# Fitting a nanobody to a bacterial DUF1064 domain

Strand backbone offers hydrogen bonds, nonpolar side chains favor burial, and charged groups give up their water only at a cost. The site on this bacterial DUF1064 domain-containing protein presented all of these together, on strands bordered by helices and loops, and a nanobody had to reconcile their demands.

Target: MTARHKFSAVRSQRGGQKFDSKLEAAYFDHLTGLMKAGEVVGFLRQVPFHLPGSVRYVCDFLVFWADGSCTFDDPKGMETAVYRAKMRQLQVLYPWAVVRSLTFKRKTWVAEIATTGGQDA

Starting nanobody: DVQLVESGGGLVHPGGSLRLSCAASGRTFSPKNAGWFRQAPGKDREFVAAIDSAGSIVYYADSVQGRFTISRDNDKNSVYLQMNSLKPEDTAVYYCAATEGYGFLLRRSNVKYWGRGTQVTVSS

Predicted structure:
Amino acid sequence: MTARHKFSAVRSQRGGQKFDSKLEAAYFDHLTGLMKAGEVVGFLRQVPFHLPGSVRYVCDFLVFWADGSCTFDDPKGMETAVYRAKMRQLQVLYPWAVVRSLTFKRKTWVAEIATTGGQDA
Amino acid sequence: DVQLVESGGGLVHPGGSLRLSCAASGRTFSPKNAGWFRQAPGKDREFVAAIDSAGSIVYYADSVQGRFTISRDNDKNSVYLQMNSLKPEDTAVYYCAATEGYGFLLRRSNVKYWGRGTQVTVSS
Repeated sequence: MTARHKFSAVRSQRGGQKFDSKLEAAYFDHLTGLMKAGEVVGFLRQVPFHLPGSVRYVCDFLVFWADGSCTFDDPKGMETAVYRAKMRQLQVLYPWAVVRSLTFKRKTWVAEIATTGGQDA
Repeated sequence: DVQLVESGGGLVHPGGSLRLSCAASGRTFSPKNAGWFRQAPGKDREFVAAIDSAGSIVYYADSVQGRFTISRDNDKNSVYLQMNSLKPEDTAVYYCAATEGYGFLLRRSNVKYWGRGTQVTVSS
């Protein structure tokens, strides 16, 4: 039995990729530029984290950096209380993951640490 | 090796402004992630602001959001901190910091290079 996928016709000028928001599309373009510059090796989109109660948190990007590190980058317009609750669960259940919440202001991406990937120094 | 030298500290009254500079020298390359920490007397060194290698992603401690602006000039191998609306609780030695990593947040534990610090005093 074939899994049902919610495919849409590819209409994006960004290599045929469909995006849930303008912010996600803008960060995709940013990462593509970093790949061309050699700072990013590659990235995956729509990366799920499994939480209790069959709940999922889906991070918009998993980014592989040229230095061998990775980050979970999630461009958001605003952090909601539901989002913060999920991040508290991630901090406990996925303590190794570094999740960054990103907004775009005044031509600059502003990041906040949603989960620390371990402990404070 | 990278040496970090801070400048621009000083004494200012509340509501005033200062601009800190940090120059990287030696066998220099642009620091990858770079930023500022500060340490008030009797307290731990705390994060203030960070900027990525390209200058396109920044992040700030909650206590300085909206008042401080971090920037960099890679042609000059320099990082800057514009500090506006200064408060007495901003009084501290400010340290420039840099790491070898691209993607990790700037934390005390992953800082590879520290500057010697510059004193900022906000006092009436």

Every structure and outcome here came from a computational model, and none was measured at the bench. Residues are numbered sequentially along each chain, not by an antibody scheme, and belong to the nanobody unless assigned to the target.

At the start, CDR2 paired with the target's strand at W109 and A111, while CDR3 lay against target W65, D67, S69 and I113. Each mutant was made from, and compared with, the best design so far, called the reference.

## V58Y, G101Y and Y102K

Combining V58Y in CDR2 with G101Y and Y102K in CDR3 was strongly disfavored by the calculation. V58 had paired its backbone with target W109 and A111 and packed on T108 and V110. G101 had grazed target D67, and Y102 had rested on target E39, W65 and D67. The mutant could not be placed reliably, so the responsible edit remained unknown.

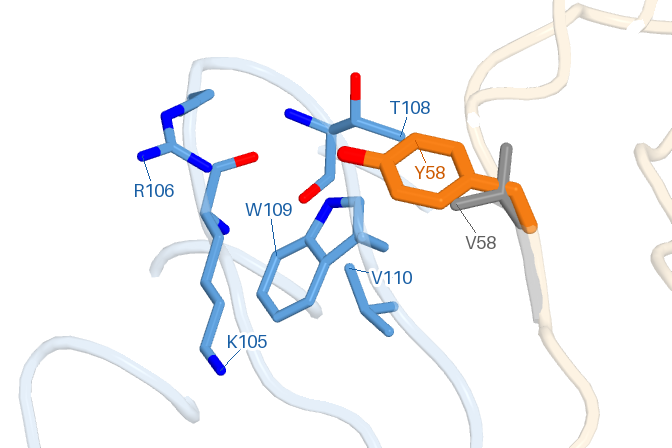
V58Y, overlaid on the earlier pose near target T108, W109 and V110, with the old side chain gray, the new one orange and target residues blue. The close-ups each come from a single predicted structure, whose polar contacts are dashed; the description keeps to bonds found in a majority of the models.

## F29S and D52E

Predicted affinity increased with F29S in CDR1 and D52E in CDR2. Position 29 made no lasting target contact in either form. D52 had made none either, but E52 formed a salt bridge with target R100, while I57 lost its packing on target L102. Glutamate's extra methylene plausibly brought the charge within reach, although the edits were not separated. Both entered the reference.

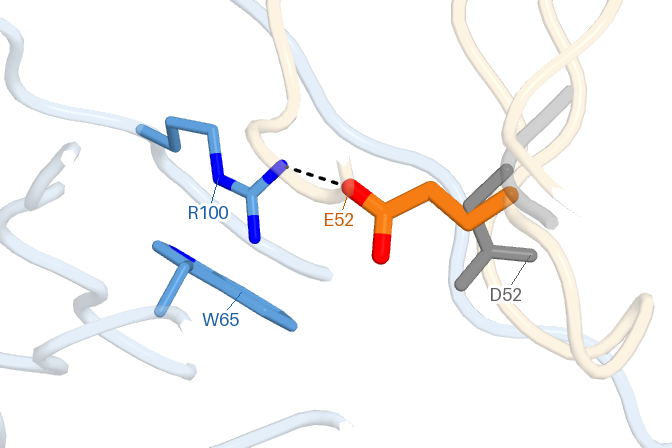
D52E beside target W65 and R100.

## S56N, F104Y and L105I

S56N in CDR2, with F104Y and L105I in CDR3, left predicted affinity essentially unchanged. N56 kept the serine's hydrogen bonds to target H30 and W109 and added one to T108. Residue 104 moved from target R100 and A111 to S69, and residue 105 kept target I113 but lost V98. Gains and losses may have cancelled, and the reference stood.

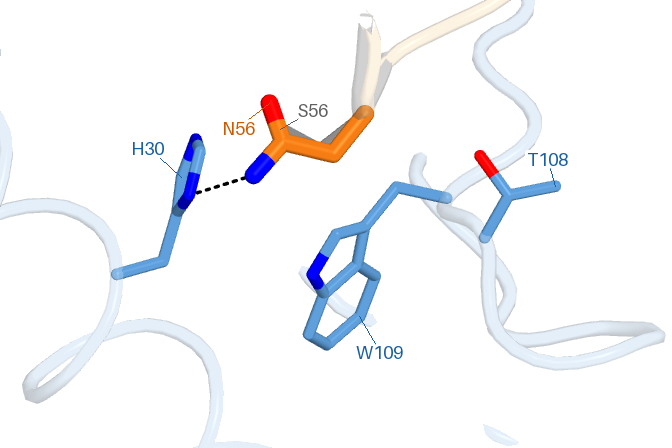
S56N with target H30, T108 and W109.

## G101L and R107L

The CDR3 pair G101L and R107L was computed to be about neutral. L101 packed on target D67, which glycine had only brushed, and L107 replaced a hydrogen bond to target Q119 with packing. Nonpolar contact with these polar residues apparently offered little net benefit, and neither edit was kept.

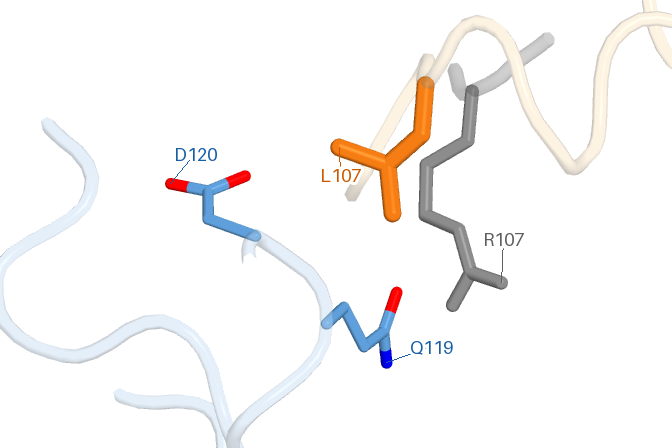
R107L near target Q119 and D120.

## Y102W

On its own, Y102W in CDR3 was predicted to diminish binding. The tyrosine had packed on target E39, W65 and A66, with a backbone hydrogen bond to D67, whereas tryptophan merely skimmed target S69. The larger ring probably could not occupy the same place, and gains by I57 and Y59 did not compensate. Tyrosine stayed.

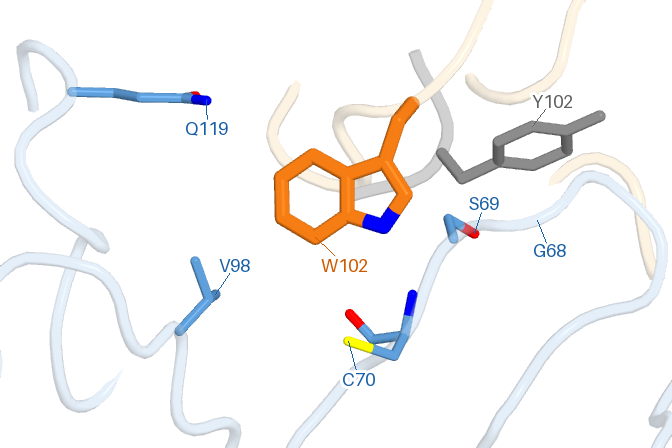
Y102W near target G68, S69 and V98, with the old binder overlaid on the new pose.

## Y102R, F104R and R107K

Together, Y102R, F104R and R107K in CDR3 were predicted to boost binding greatly. R102 gave up the tyrosine's contacts. F104 had lain on target R100 and A111, but R104 packed on target W65 and T71, formed a salt bridge with D67 and hydrogen-bonded to S69. K107 bonded to the backbone of target Q119, a residue the arginine had also engaged. Elsewhere, Y59 gained a hydrogen bond and packing with target R100, and I57 left target W109.

Arginine's long stem and charged, hydrogen-donating tip seemed well matched to the mixed patch around position 104, though this mutant alone could not apportion credit. It became the reference.

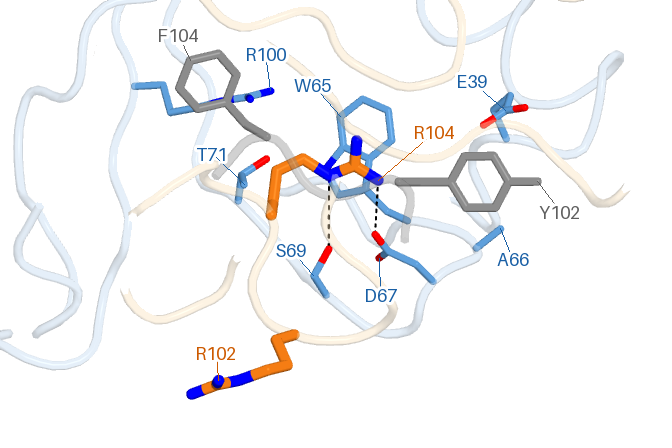
F104R and Y102R among target E39, W65, D67, S69, T71 and R100.

## E100L

The calculation disfavored E100L in CDR3. Neither side chain held a target contact, but R104 lost its hydrogen bond to target S69 and sat near the like charge of target R100, while L105 left target V98. The glutamate may have supported the loop indirectly, and it was retained.

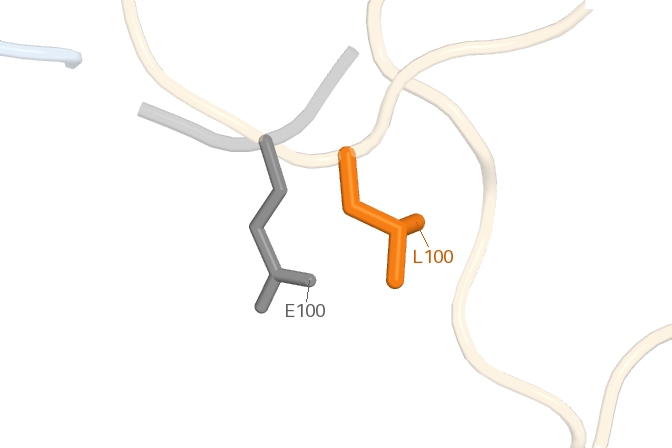
E100L, with no target residue close enough to be drawn.

## E52V, R104Y and S109L

Predicted affinity decreased sharply with E52V in CDR2 plus R104Y and S109L in CDR3. S109 had had no steady partner, but the other edits removed the charges that paired with target R100 and D67. That loss was a plausible cause, although the model found no dependable pose to confirm it. The edits were dropped.

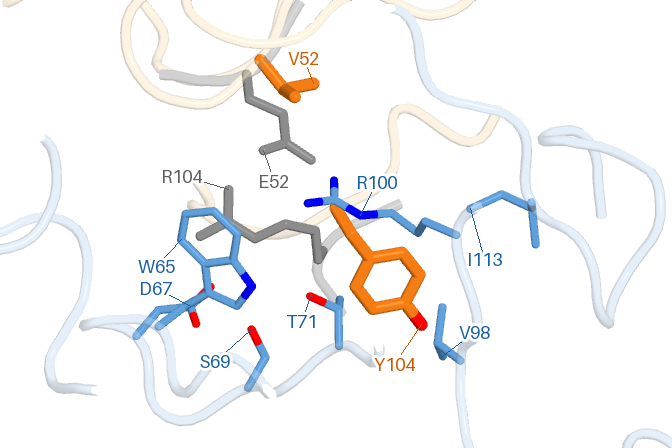
R104Y and E52V with target W65, D67, S69 and R100.

## R104L

The single CDR3 edit R104L was computed to be highly unfavorable. Leucine made only glancing contact with target S69. The salt bridge, hydrogen bond and packing of R104 all vanished, and K107 no longer packed on target Q119. This mutant isolated the arginine's importance: a shorter, purely nonpolar side chain apparently could not serve the patch. R104 remained.

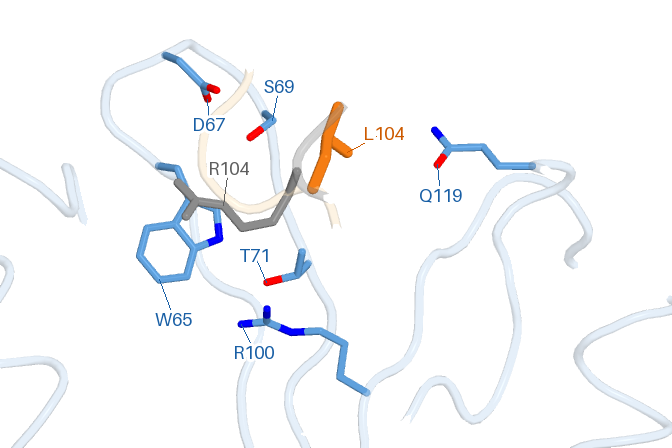
R104L facing target W65, D67, S69 and T71.

## Y59K, R104L and L105Q

Y59K in CDR2, joined by R104L and L105Q in CDR3, was predicted to diminish binding severely. Y59 had hydrogen-bonded to target R100 and packed on it, A111 and I113, while L105 had covered target V98 and I113. No trustworthy pose emerged. Because R104L was so costly alone, little could be inferred about the other edits, and none was adopted.

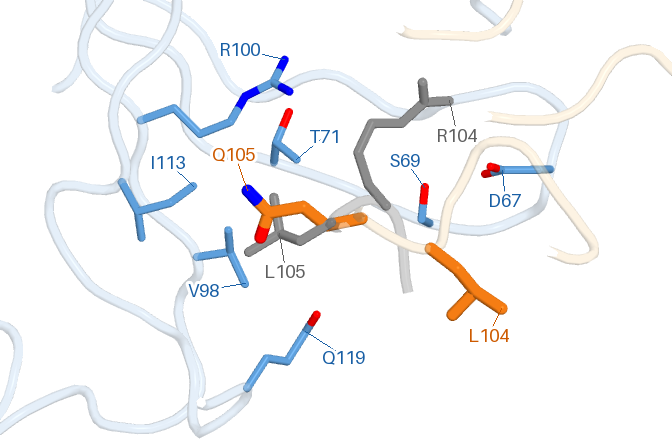
R104L and L105Q, overlaid on the earlier pose near target D67, S69, V98 and I113.

## R104L and K107E

With R104L and K107E in CDR3, predicted affinity decreased steeply. L104 scarcely reached target D67 and S69, and E107 lost the lysine's hold on target Q119. Removing the arginine could have explained the result by itself, leaving the cost of the charge reversal uncertain. The reference was unchanged.

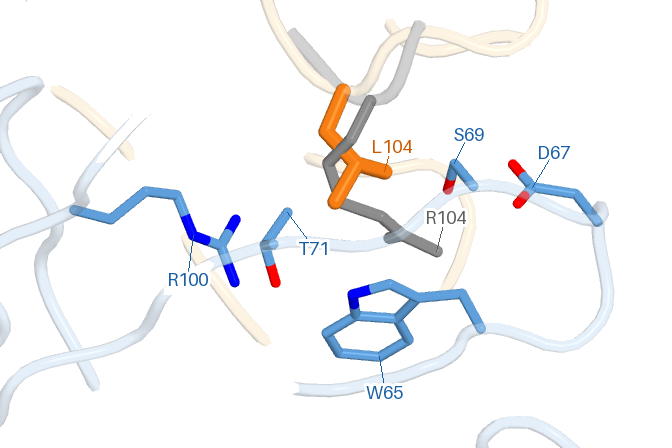
R104L with target W65, D67, S69 and R100.

## G55S

G55S in CDR2 was favored by the calculation. Glycine had made no steady contact, whereas S55 packed on target W65 and hydrogen-bonded through its backbone to target H30. S56 gave up its bonds to target H30 and W109, and I57 regained W109. The small side chain seemed to reseat the loop to net advantage, even with D62 near target E112 and R104 near target R100, both like-charge pairings. The edit was carried forward.

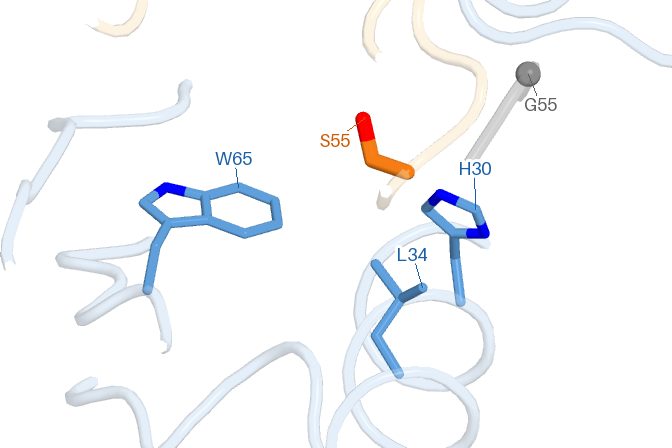
G55S beside target H30, L34 and W65, with the old binder overlaid on the new pose.

## E52I and A54L

The calculation heavily disfavored the CDR2 edits E52I and A54L. I52 lost the salt bridge to target R100 and found no replacement. L54 extended the alanine's packing on target E39 to D67, while R104 lost its hydrogen bond to target S69. An unpaired target arginine, or nonpolar bulk against the acids, could have been responsible. Both edits were discarded.

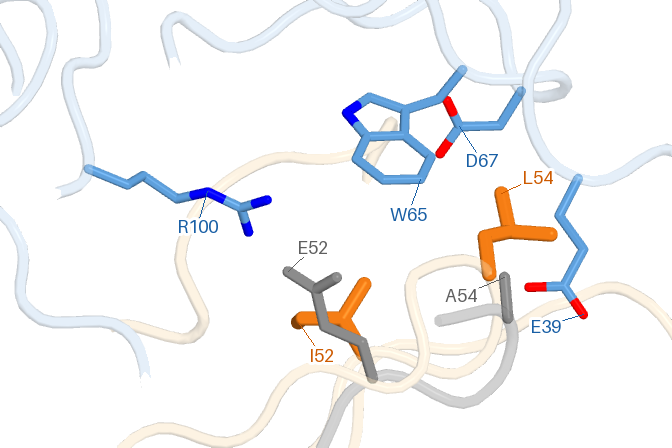
A54L and E52I near target E39, W65, D67 and R100.

## P31V and K112A

P31V in CDR1 and K112A in CDR3 were predicted to make little difference to binding. Neither position engaged the target before or after, consistent with that result, though R104 traded its hydrogen bond to target S69 for packing. The edits were not retained.

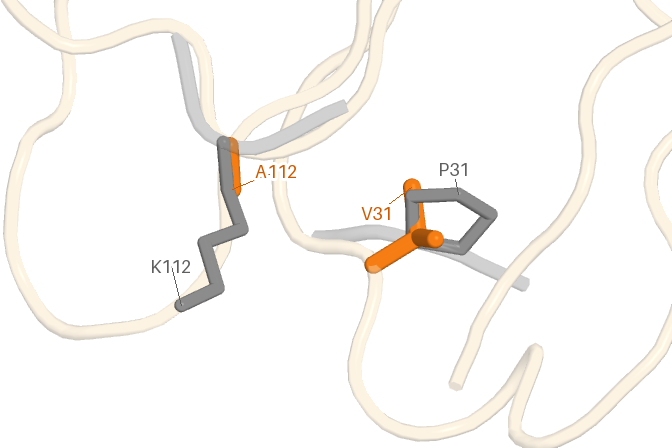
P31V and K112A, with no target residue near enough to be drawn.

## K32P, N33D and G103A

The combination of K32P and N33D in CDR1 with G103A in CDR3 was computed to be unfavorable. A faint contact with target D67 disappeared at position 32 and appeared at 103, while residue 33 stayed unengaged. R102 gained a salt bridge with target E39, and R104 lost its bond to target S69. These shifts did not clearly explain the outcome, and the reference held.

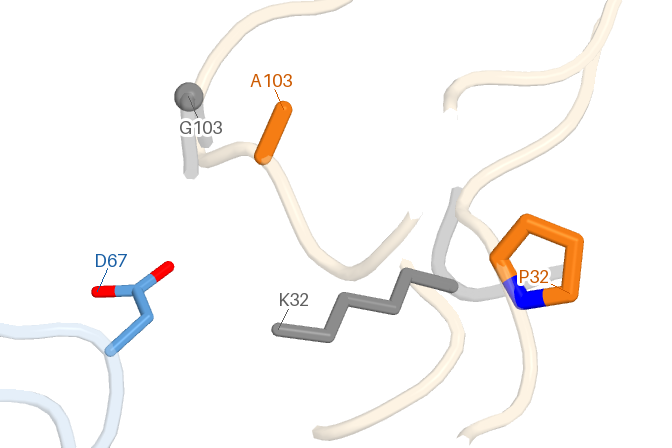
G103A and K32P near target D67, with the old binder overlaid on the new pose.

## I57T and R108N

Predicted affinity decreased when I57T in CDR2 accompanied R108N in CDR3. I57 had packed on target Y27, L102 and W109, but threonine touched only target A111. S55 also lost its bond to target H30, and Y59 its packing on target R100. Since R108 had only brushed target A121, the smaller, more polar residue at 57 was the likelier cause. Neither edit was kept.

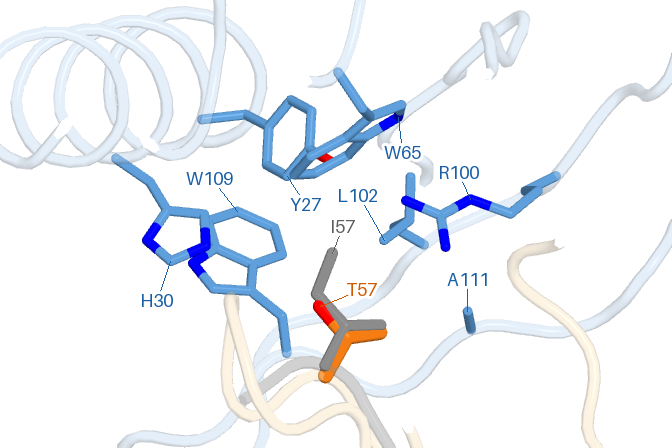
I57T among target Y27, L102, W109 and A111.

## The resulting design

The best design carried F29S, D52E, G55S, Y102R, F104R and R107K. Its interface was modelled with confidence, and the calculation strongly favored it over the start.

Final nanobody: DVQLVESGGGLVHPGGSLRLSCAASGRTSSPKNAGWFRQAPGKDREFVAAIESASSIVYYADSVQGRFTISRDNDKNSVYLQMNSLKPEDTAVYYCAATEGRGRLLKRSNVKYWGRGTQVTVSS

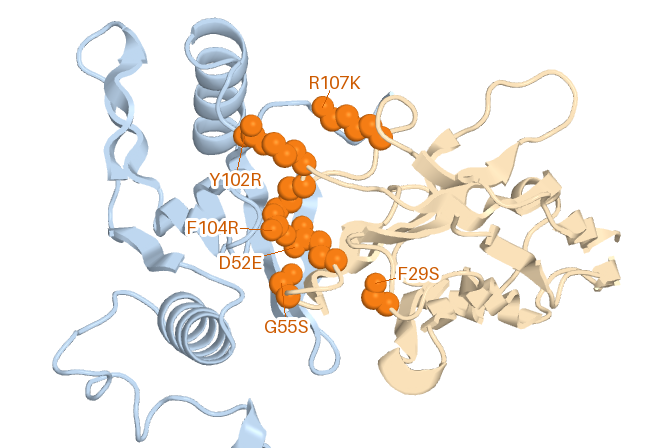
The final complex, with the target pale blue, the binder pale orange and side chains that differ from the start as orange spheres.

## What the target asked of a binder

The predictions favored complementary charges set among nonpolar contacts. The clearest preference was for arginine at 104, lying on target W65 and T71 and reaching D67 and S69. Glutamate at 52, paired with target R100, was also supported, though never tested alone. Serine was preferred to glycine at 55, beside target H30 and W65.

Around these, the favored designs kept V58 paired with the target's strand at W109 and A111, and hydrophobic I57 against target Y27, L102 and W109. Y59 offered both a ring and a hydroxyl at target R100, and L105 covered target V98 and I113. These roles rested on contacts and combined edits.

The predictions argued against replacing R104 or E100 with leucine, and against tryptophan in place of tyrosine at 102. Less certainly, they discouraged nonpolar residues at 52 and a small polar one at 57. Extra leucine packing on the target's polar loop residues brought no computed benefit in the combinations tried.